Student: Which surface of the target does this binder cover?

Tutor: A patch of strands and neighbouring loops, with exposed hydrophobic side chains bordered by lysines, on translation initiation factor IF-1 from candidate-phyla bacteria. The structures and outcomes we discuss are all computed predictions about the interface, not measurements.

Student: The target's sequence is: MAIVKNSNKSLDPKKTFKVRGTIIETMPGTKFKIGIKLQEQEHEITGYISGKMRMHYIKLQVGDEVEVEMTPYDLKKGRIIYRY

The starting design, a helical minibinder of 94 residues, is: SEELVEEMIESHVEALEDVVANPGDEKKEEAASSSSFDLFKMSGLSPERFAELFAKKVGEEYAEKVAKLLVKEANKQGDPEFKKFVKKVKKLLQ

Modelled complex:
């Protein structure tokens, strides 16, 4: 989306970004350890399944590639929104 | 890719600007500044390159307050590479 400049500028603190990762480990409470790779470096984050995926009974396994939605306020966790 | 890191930086700078524009929530401020350190470490970029990308996204009206927040975080973390980043970004924002 082209950003239409709204000059009255309420900054949007809810802006999110998406990263691709791989399920490394399942965790209690429908949480997952996810490996992500940025600039040739591996990092681990904690993922939790989105309500939409839960409603569609999506089951995740170690090795699955997923899309994770994250906020700029907490880079240690994210919401799993898609399984590739 | 560096494109994803640039996107993460843009989103993060917007969060920092929001925090300095709307003071009064110390936990939110601390979370945002701590995430600056996390993002720097995750980026895999040199302090100089990270500062270049970071500074491009900071609005003029918030530059002083963002810089102050980053200095506070750098002192808290004690990480030499992050301190290099903060020094460089302060220079770029002047």
């Amino acid at each position: 989306m082209a950003i239409v400049k709204n000059s009255n500028k309420s900054l949007d603190p809810k802006k999110t970004f998406k990263v691709r990762g791989t399920i490394i480990e399942t965790m209690p409470g429908t949480k997952f350890k996810i490996g992500i790779k940025l600039q040739e470096q591996e990092h681990e984050i904690t993922g939790y399944i989105s309500g939409k995926m839960r409603m569609h009974y999506i089951k995740l396994q170690v090795g699955d590639e997923v899309e994770v939605e994250m906020t700029p306020y907490d880079l240690k966790k994210g919401r799993i929104i898609y399984r590739y | 890719s560096e494109e994803l890191v640039e996107e993460m930086i843009e989103s993060h700078v917007e969060a920092l600007e929001d925090v300095v524009a709307n003071p009064g929530d110390e936990k939110k401020e601390e979370a945002a500044s701590s995430s600056s350190f996390d993002l720097f470490k995750m980026s895999g970029l040199s302090p100089e390159r990270f500062a270049e990308l970071f500074a491009k996204k900071v609005g003029e009206e918030y530059a002083e307050k963002v810089a102050k927040l980053l200095v506070k975080e750098a002192n808290k973390q004690g990480d030499p590479e992050f301190k290099k980043f903060v020094k460089k970004v302060k220079k770029l924002l002047q």

Call the best design so far the template. Its Lys28 rests on target Tyr73, while its Met42 sits against target Leu38, His43 and Leu75 and makes a backbone hydrogen bond to His43. Is this binder improved by Lys28Leu + Met42Phe?

Tutor: It appears not; predicted binding worsens. The variant has no reliable placement on the target. A rigid ring may fit poorly where flexible methionine lies, but either edit could be responsible.

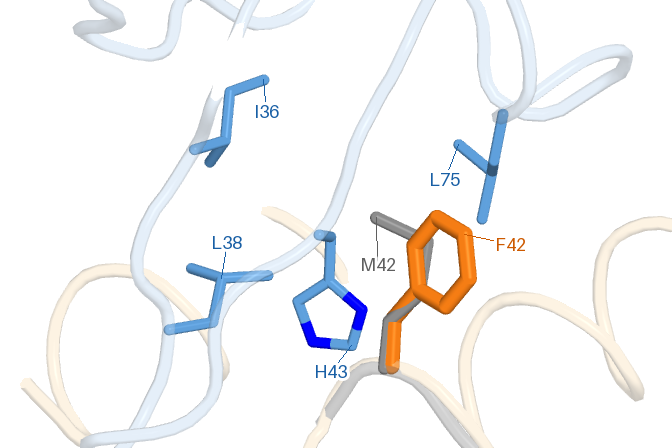
Met42Phe, with the old side chain gray, the new one orange, and target Ile36, Leu38, His43 and Leu75 blue. Each close-up shows one of several predicted models, with close polar atoms joined by dashes; the text goes by what most predictions agree on, which may be fewer bonds.

Student: Binder Leu39, like Met42, touches target Leu75. Is binding stronger or weaker with Leu39Trp + Met42Leu?

Tutor: Weaker, by prediction, and again the binding position is uncertain. Tryptophan may crowd the patch, or leucine may lack methionine's reach.

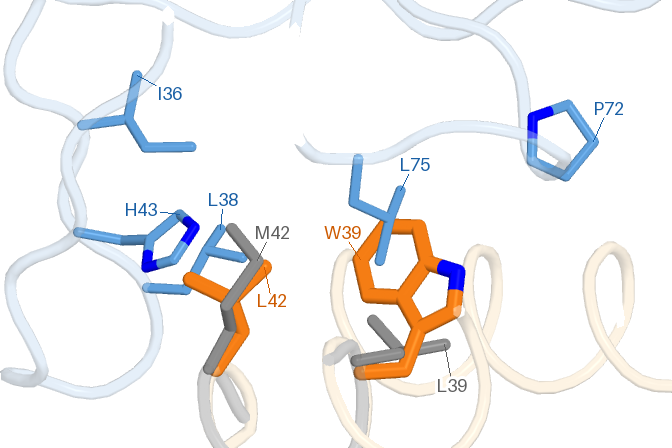
Leu39Trp + Met42Leu near target Ile36, Leu38, His43, Pro72 and Leu75.

Student: Binder Lys41 only grazes target Gln41 and His43. Is binding gained or reduced with Lys41Gln?

Tutor: Neither; it is predicted to be about unchanged. The glutamine is just as peripheral, suggesting that the charge here matters little. The template keeps lysine.

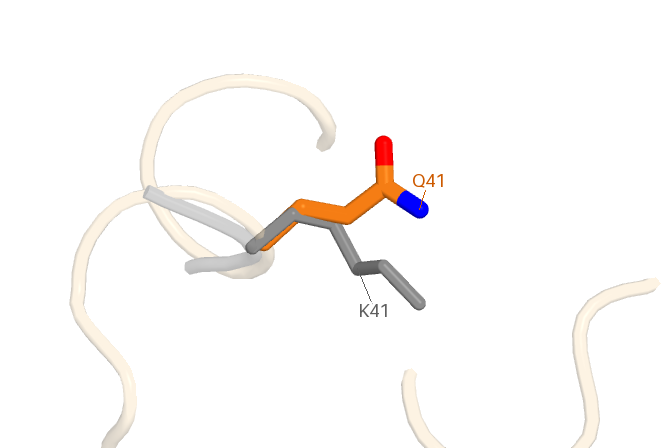
Lys41Gln, with no target residue near enough to be drawn.

Student: Binder Val5 lies against target Gln39, and Leu39 against target Leu75. Does Val5Asp + Leu39Pro hurt or help?

Tutor: It hurts predicted binding, and no dependable complex emerges. Proline lacks the amide hydrogen a helix needs and probably disturbs the second helix, though swapping a hydrophobic contact for a charge could also cost something.

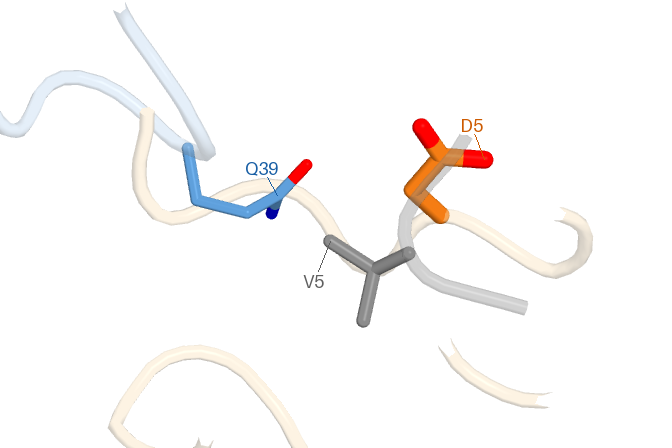
Val5Asp beside target Gln39, with the variant laid onto the earlier design's pose.

Student: Binder Ser11 touches target Phe17, while Glu60 has no lasting contact. Does Ser11Ile + Glu60Lys make a weaker or stronger partner?

Tutor: Stronger, the predictions suggest. Ile11 spreads across target Lys15, Thr16, Phe17 and Pro72, although binder Asp18 leaves target Pro13. A larger hydrophobic side chain plausibly buries more of this surface, but its share cannot be separated from that of Lys60. Both edits enter the template.

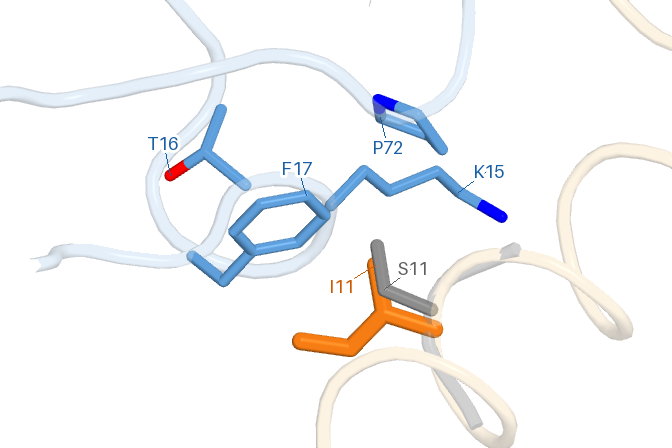
Ser11Ile among target Lys15, Thr16, Phe17 and Pro72.

Student: Back to Met42, among target Leu38, His43 and Leu75. Is the binder improved by Met42Asp alone?

Tutor: It appears not; computed binding worsens greatly, with no trustworthy bound arrangement. The likely reason is that a short, charged side chain would have to shed water to sit between leucines that offer it no hydrogen bonds in return.

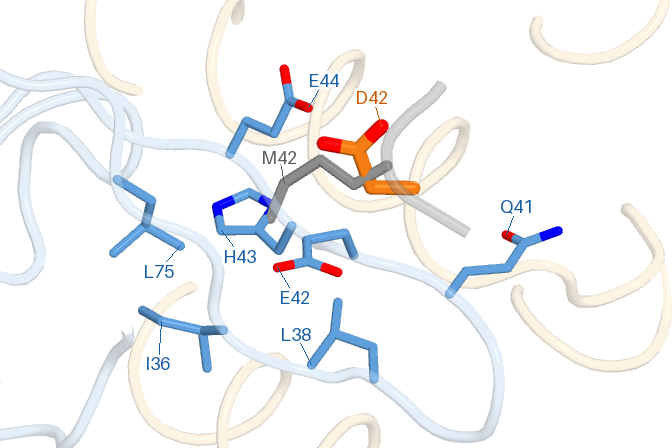
Met42Asp with nearby target residues, including Ile36, Leu38, His43 and Leu75.

Student: Gly44, in a binder loop, just brushes target Gln41. Pick the word for binding with Gly44Leu: stronger or weaker?

Tutor: Weaker, as modelled. Leu44 does reach target Leu38 and Gln39, and some packing appears elsewhere. However, binder Glu2 and His12 lose their hydrogen bonds to target Gln39 and Pro72, and binder Val19 leaves target Tyr73. Glycine may allow a loop shape that seats the helices better, so it stays.

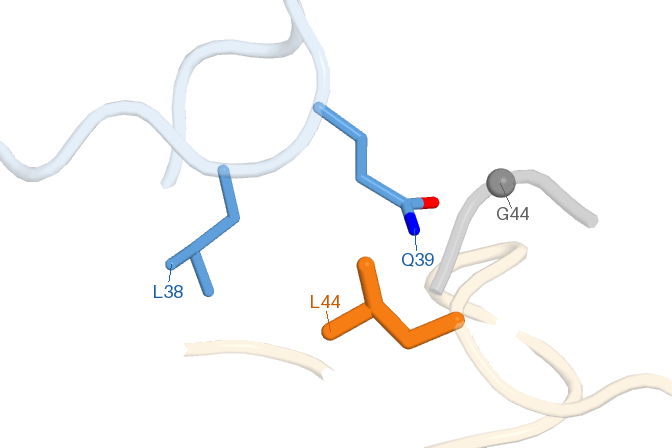
Gly44Leu near target Leu38 and Gln39, with the old binder laid onto the new pose.

Student: Binder Ile11 covers target Lys15 through Phe17 and Pro72. Binder Ser35 touches target Tyr73 and hydrogen-bonds to the backbone from Pro72 to Asp74. Is binding gained or reduced with Ile11Ala + Ser35Ala?

Tutor: Neither; the prediction is about level. Ala11 keeps only target Pro72, and Ala35 hardly meets the loop. Target Tyr73 loses binder Lys28 and Ala32 but gains a hydrogen bond from Asp18. The contacts do not explain why so much loss costs so little, and they warn against calling Ile11 essential. The template is unchanged.

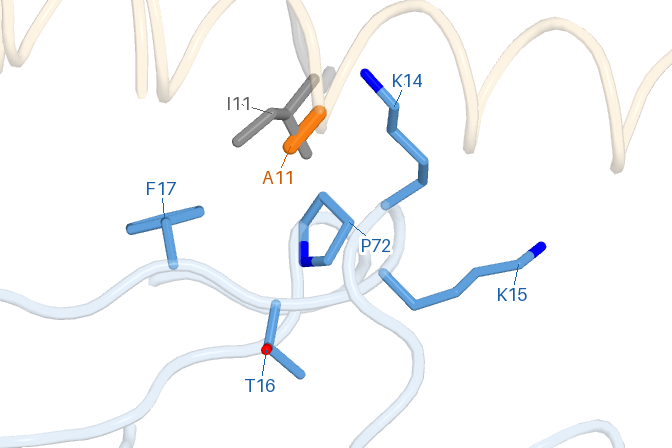
Ile11Ala near target Lys14, Lys15, Thr16, Phe17 and Pro72.

Student: Binder Glu2 makes a backbone hydrogen bond to target Gln39, and Met42 spans target Leu38, His43 and Leu75. Say whether Glu2Gln + Met42Leu hurts or helps.

Tutor: It hurts, according to the prediction. Gln2 only skims target Gln39. Leu42 keeps target Leu38 and His43, hydrogen bond included, but misses Leu75. That fits the idea that leucine is too short, though both variants containing it carry another edit.

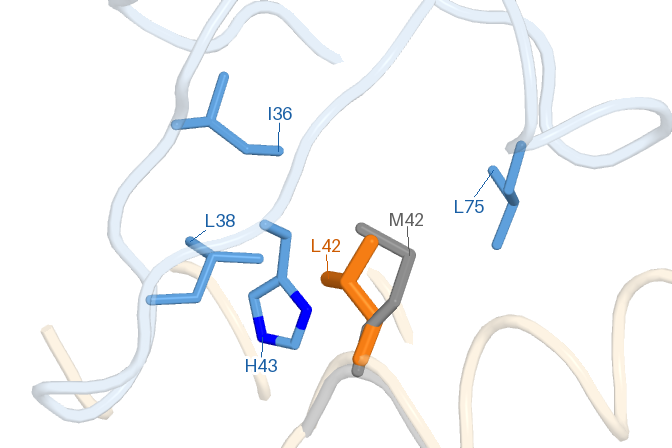
Met42Leu beside target Ile36, Leu38, His43 and Leu75.

Student: Met42Gly removes the side chain from that same patch. Is this variant a weaker or stronger partner?

Tutor: Much weaker, it appears from the computation, which cannot place it with confidence. Glycine could still make a backbone hydrogen bond, so the loss probably reflects missing packing, perhaps with a less stable helix.

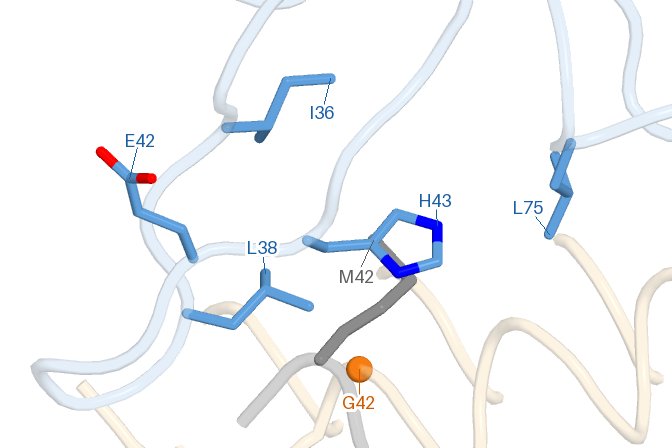
Met42Gly near target Ile36, Leu38, Glu42, His43 and Leu75.

Student: Is the binder improved by Met42Tyr, which offers those target leucines a ring?

Tutor: It appears not; expected binding falls sharply, and the docking is unresolved. Tyrosine is probably too broad and rigid, and its hydroxyl is costly to bury. Together, the variants suggest that this spot suits a long, flexible, nonpolar chain.

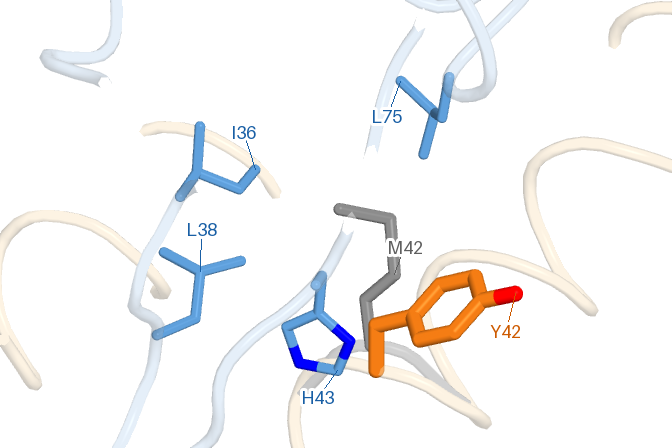
Met42Tyr near target Ile36, Leu38, His43 and Leu75, with the variant laid onto the earlier design's pose.

Student: Binder Ala32 touches target Tyr73, and Ser33 has no regular partner on the target. Is binding stronger or weaker with Ala32Val + Ser33Gly?

Tutor: Stronger, by prediction. Val32 stays on Tyr73 and Gly33 remains out of contact. Binder Glu17 gains a salt bridge to target Lys9, while binder Val19 and Lys28 slip off Tyr73. Valine may cover the ring better, but neither edit is isolated. The template takes both.

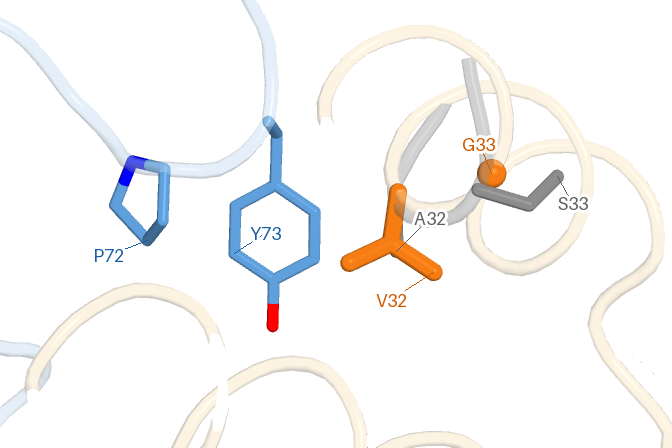
Ala32Val + Ser33Gly near target Pro72 and Tyr73, with the old binder laid onto the new pose.

Student: Binder Ser36 also makes no consistent contact with the target. Is binding gained or reduced with Ser36Leu?

Tutor: Gained, and the predicted gain is large. Leu36 itself still has no steady contact, but binder Leu4 now meets target Val19, Met8 reaches target Leu75, and His12 lies on target Phe17. Meanwhile, His12 and Ser35 give up some hydrogen bonding to the target's backbone. Leucine favors helices more than serine does and may fill space within the binder, settling its hydrophobic face against the target. This edit joins the template.

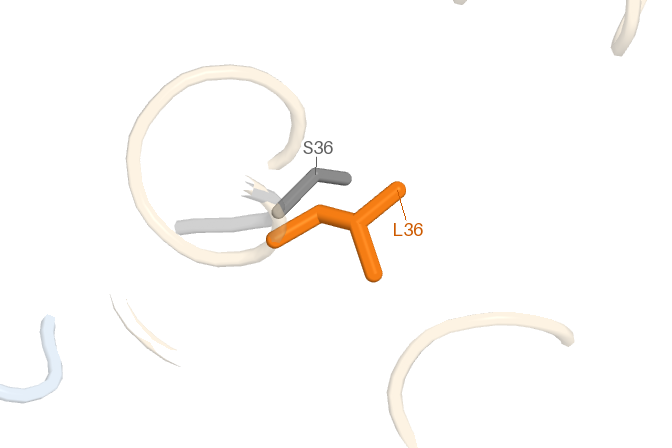
Ser36Leu, with no target residue close enough to be drawn.

Student: Binder Met8 now touches target Phe17, Leu38 and Leu75, while Val13 is off the interface. Does Met8Trp + Val13Tyr make a weaker or stronger partner?

Tutor: Far weaker, as modelled. Trp8 keeps target Phe17 and Leu38 and reaches Val19, but loses Leu75. Binder Leu4 also comes away from target Val19. The bulky ring may displace its neighbour, though Tyr13 could contribute too.

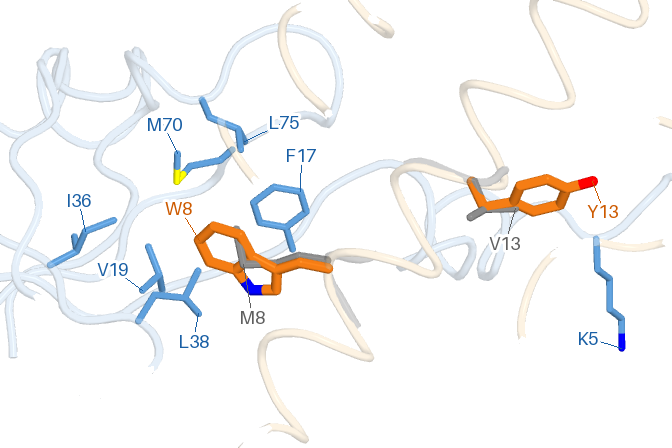
Met8Trp + Val13Tyr with nearby target residues, including Phe17, Val19, Leu38 and Leu75.

Student: With Met8 in that same cluster and binder Ala31 against target Tyr73, does Met8Leu + Ala31Glu hurt or help?

Tutor: It hurts predicted binding badly, and the binder shifts. Glu31 still touches target Tyr73, but Leu8 misses target Leu75. Binder Leu4, His12 and Asp38 lose their packing against target Val19, Phe17 and Leu75 respectively, although His12 regains its hydrogen bond to target Pro72. Shorter reach at position 8, a charge beside the ring, or both may be responsible.

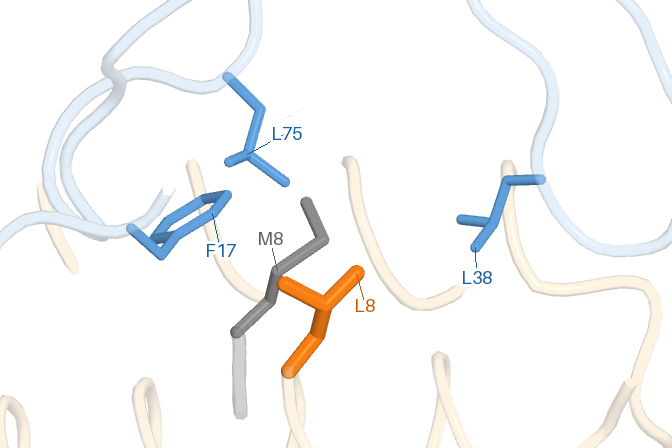
Met8Leu beside target Phe17, Leu38 and Leu75.

Student: Binder Asp18 makes only glancing contact with target Tyr73. Is the binder improved by Asp18Glu?

Tutor: It appears not; predicted binding hardly changes. Glu18 is equally marginal, and binder Ala15 loses contact with Tyr73. Lengthening an acid at the rim probably offers little, and the template keeps aspartate.

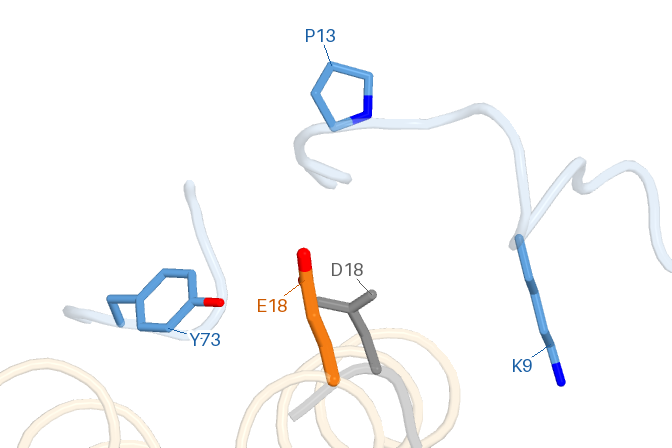
Asp18Glu near target Lys9, Pro13 and Tyr73.

Student: Which design is best overall?

Tutor: The one carrying Ser11Ile + Ala32Val + Ser33Gly + Ser36Leu + Glu60Lys. It is predicted to bind far better than the start, with a confidently modelled interface. Its sequence is: SEELVEEMIEIHVEALEDVVANPGDEKKEEAVGSSLFDLFKMSGLSPERFAELFAKKVGKEYAEKVAKLLVKEANKQGDPEFKKFVKKVKKLLQ

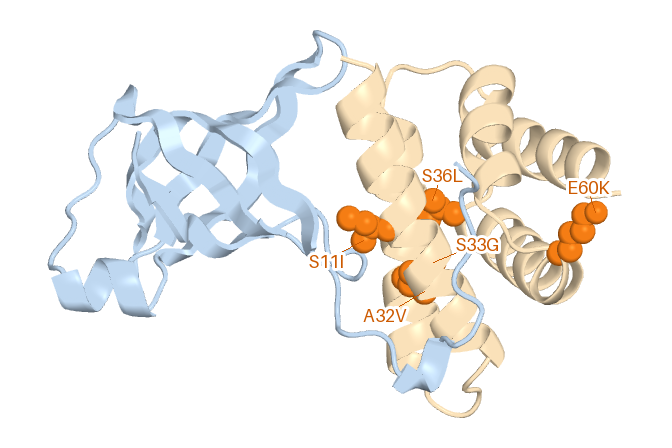
The whole final complex, with the target pale blue, the binder pale orange, and side chains that differ from the start as orange spheres.

Student: So what does this target want from a binder?

Tutor: The predictions favor long, flexible, hydrophobic side chains at binder positions 8 and 42, where methionines bridge target Leu38 and Leu75. The evidence is firmest at 42, since position 8 changes only alongside other edits. Around them, binder Leu4, Ile11, His12 and Leu39 cover the target's Val19, Phe17, Pro72 and Leu75, while small nonpolar residues at 15, 31 and 32 surround target Tyr73. At the edges, binder Glu14 and Asp38 pair with target Lys15 and Lys76, though no variant tests those pairs.

The predictions also favor leucine at 36, away from direct contact, and glycine over leucine in the loop at 44. They argue against charge, rings or shortening at 42 and, less certainly, against replacing Met8 or putting proline or tryptophan at 39.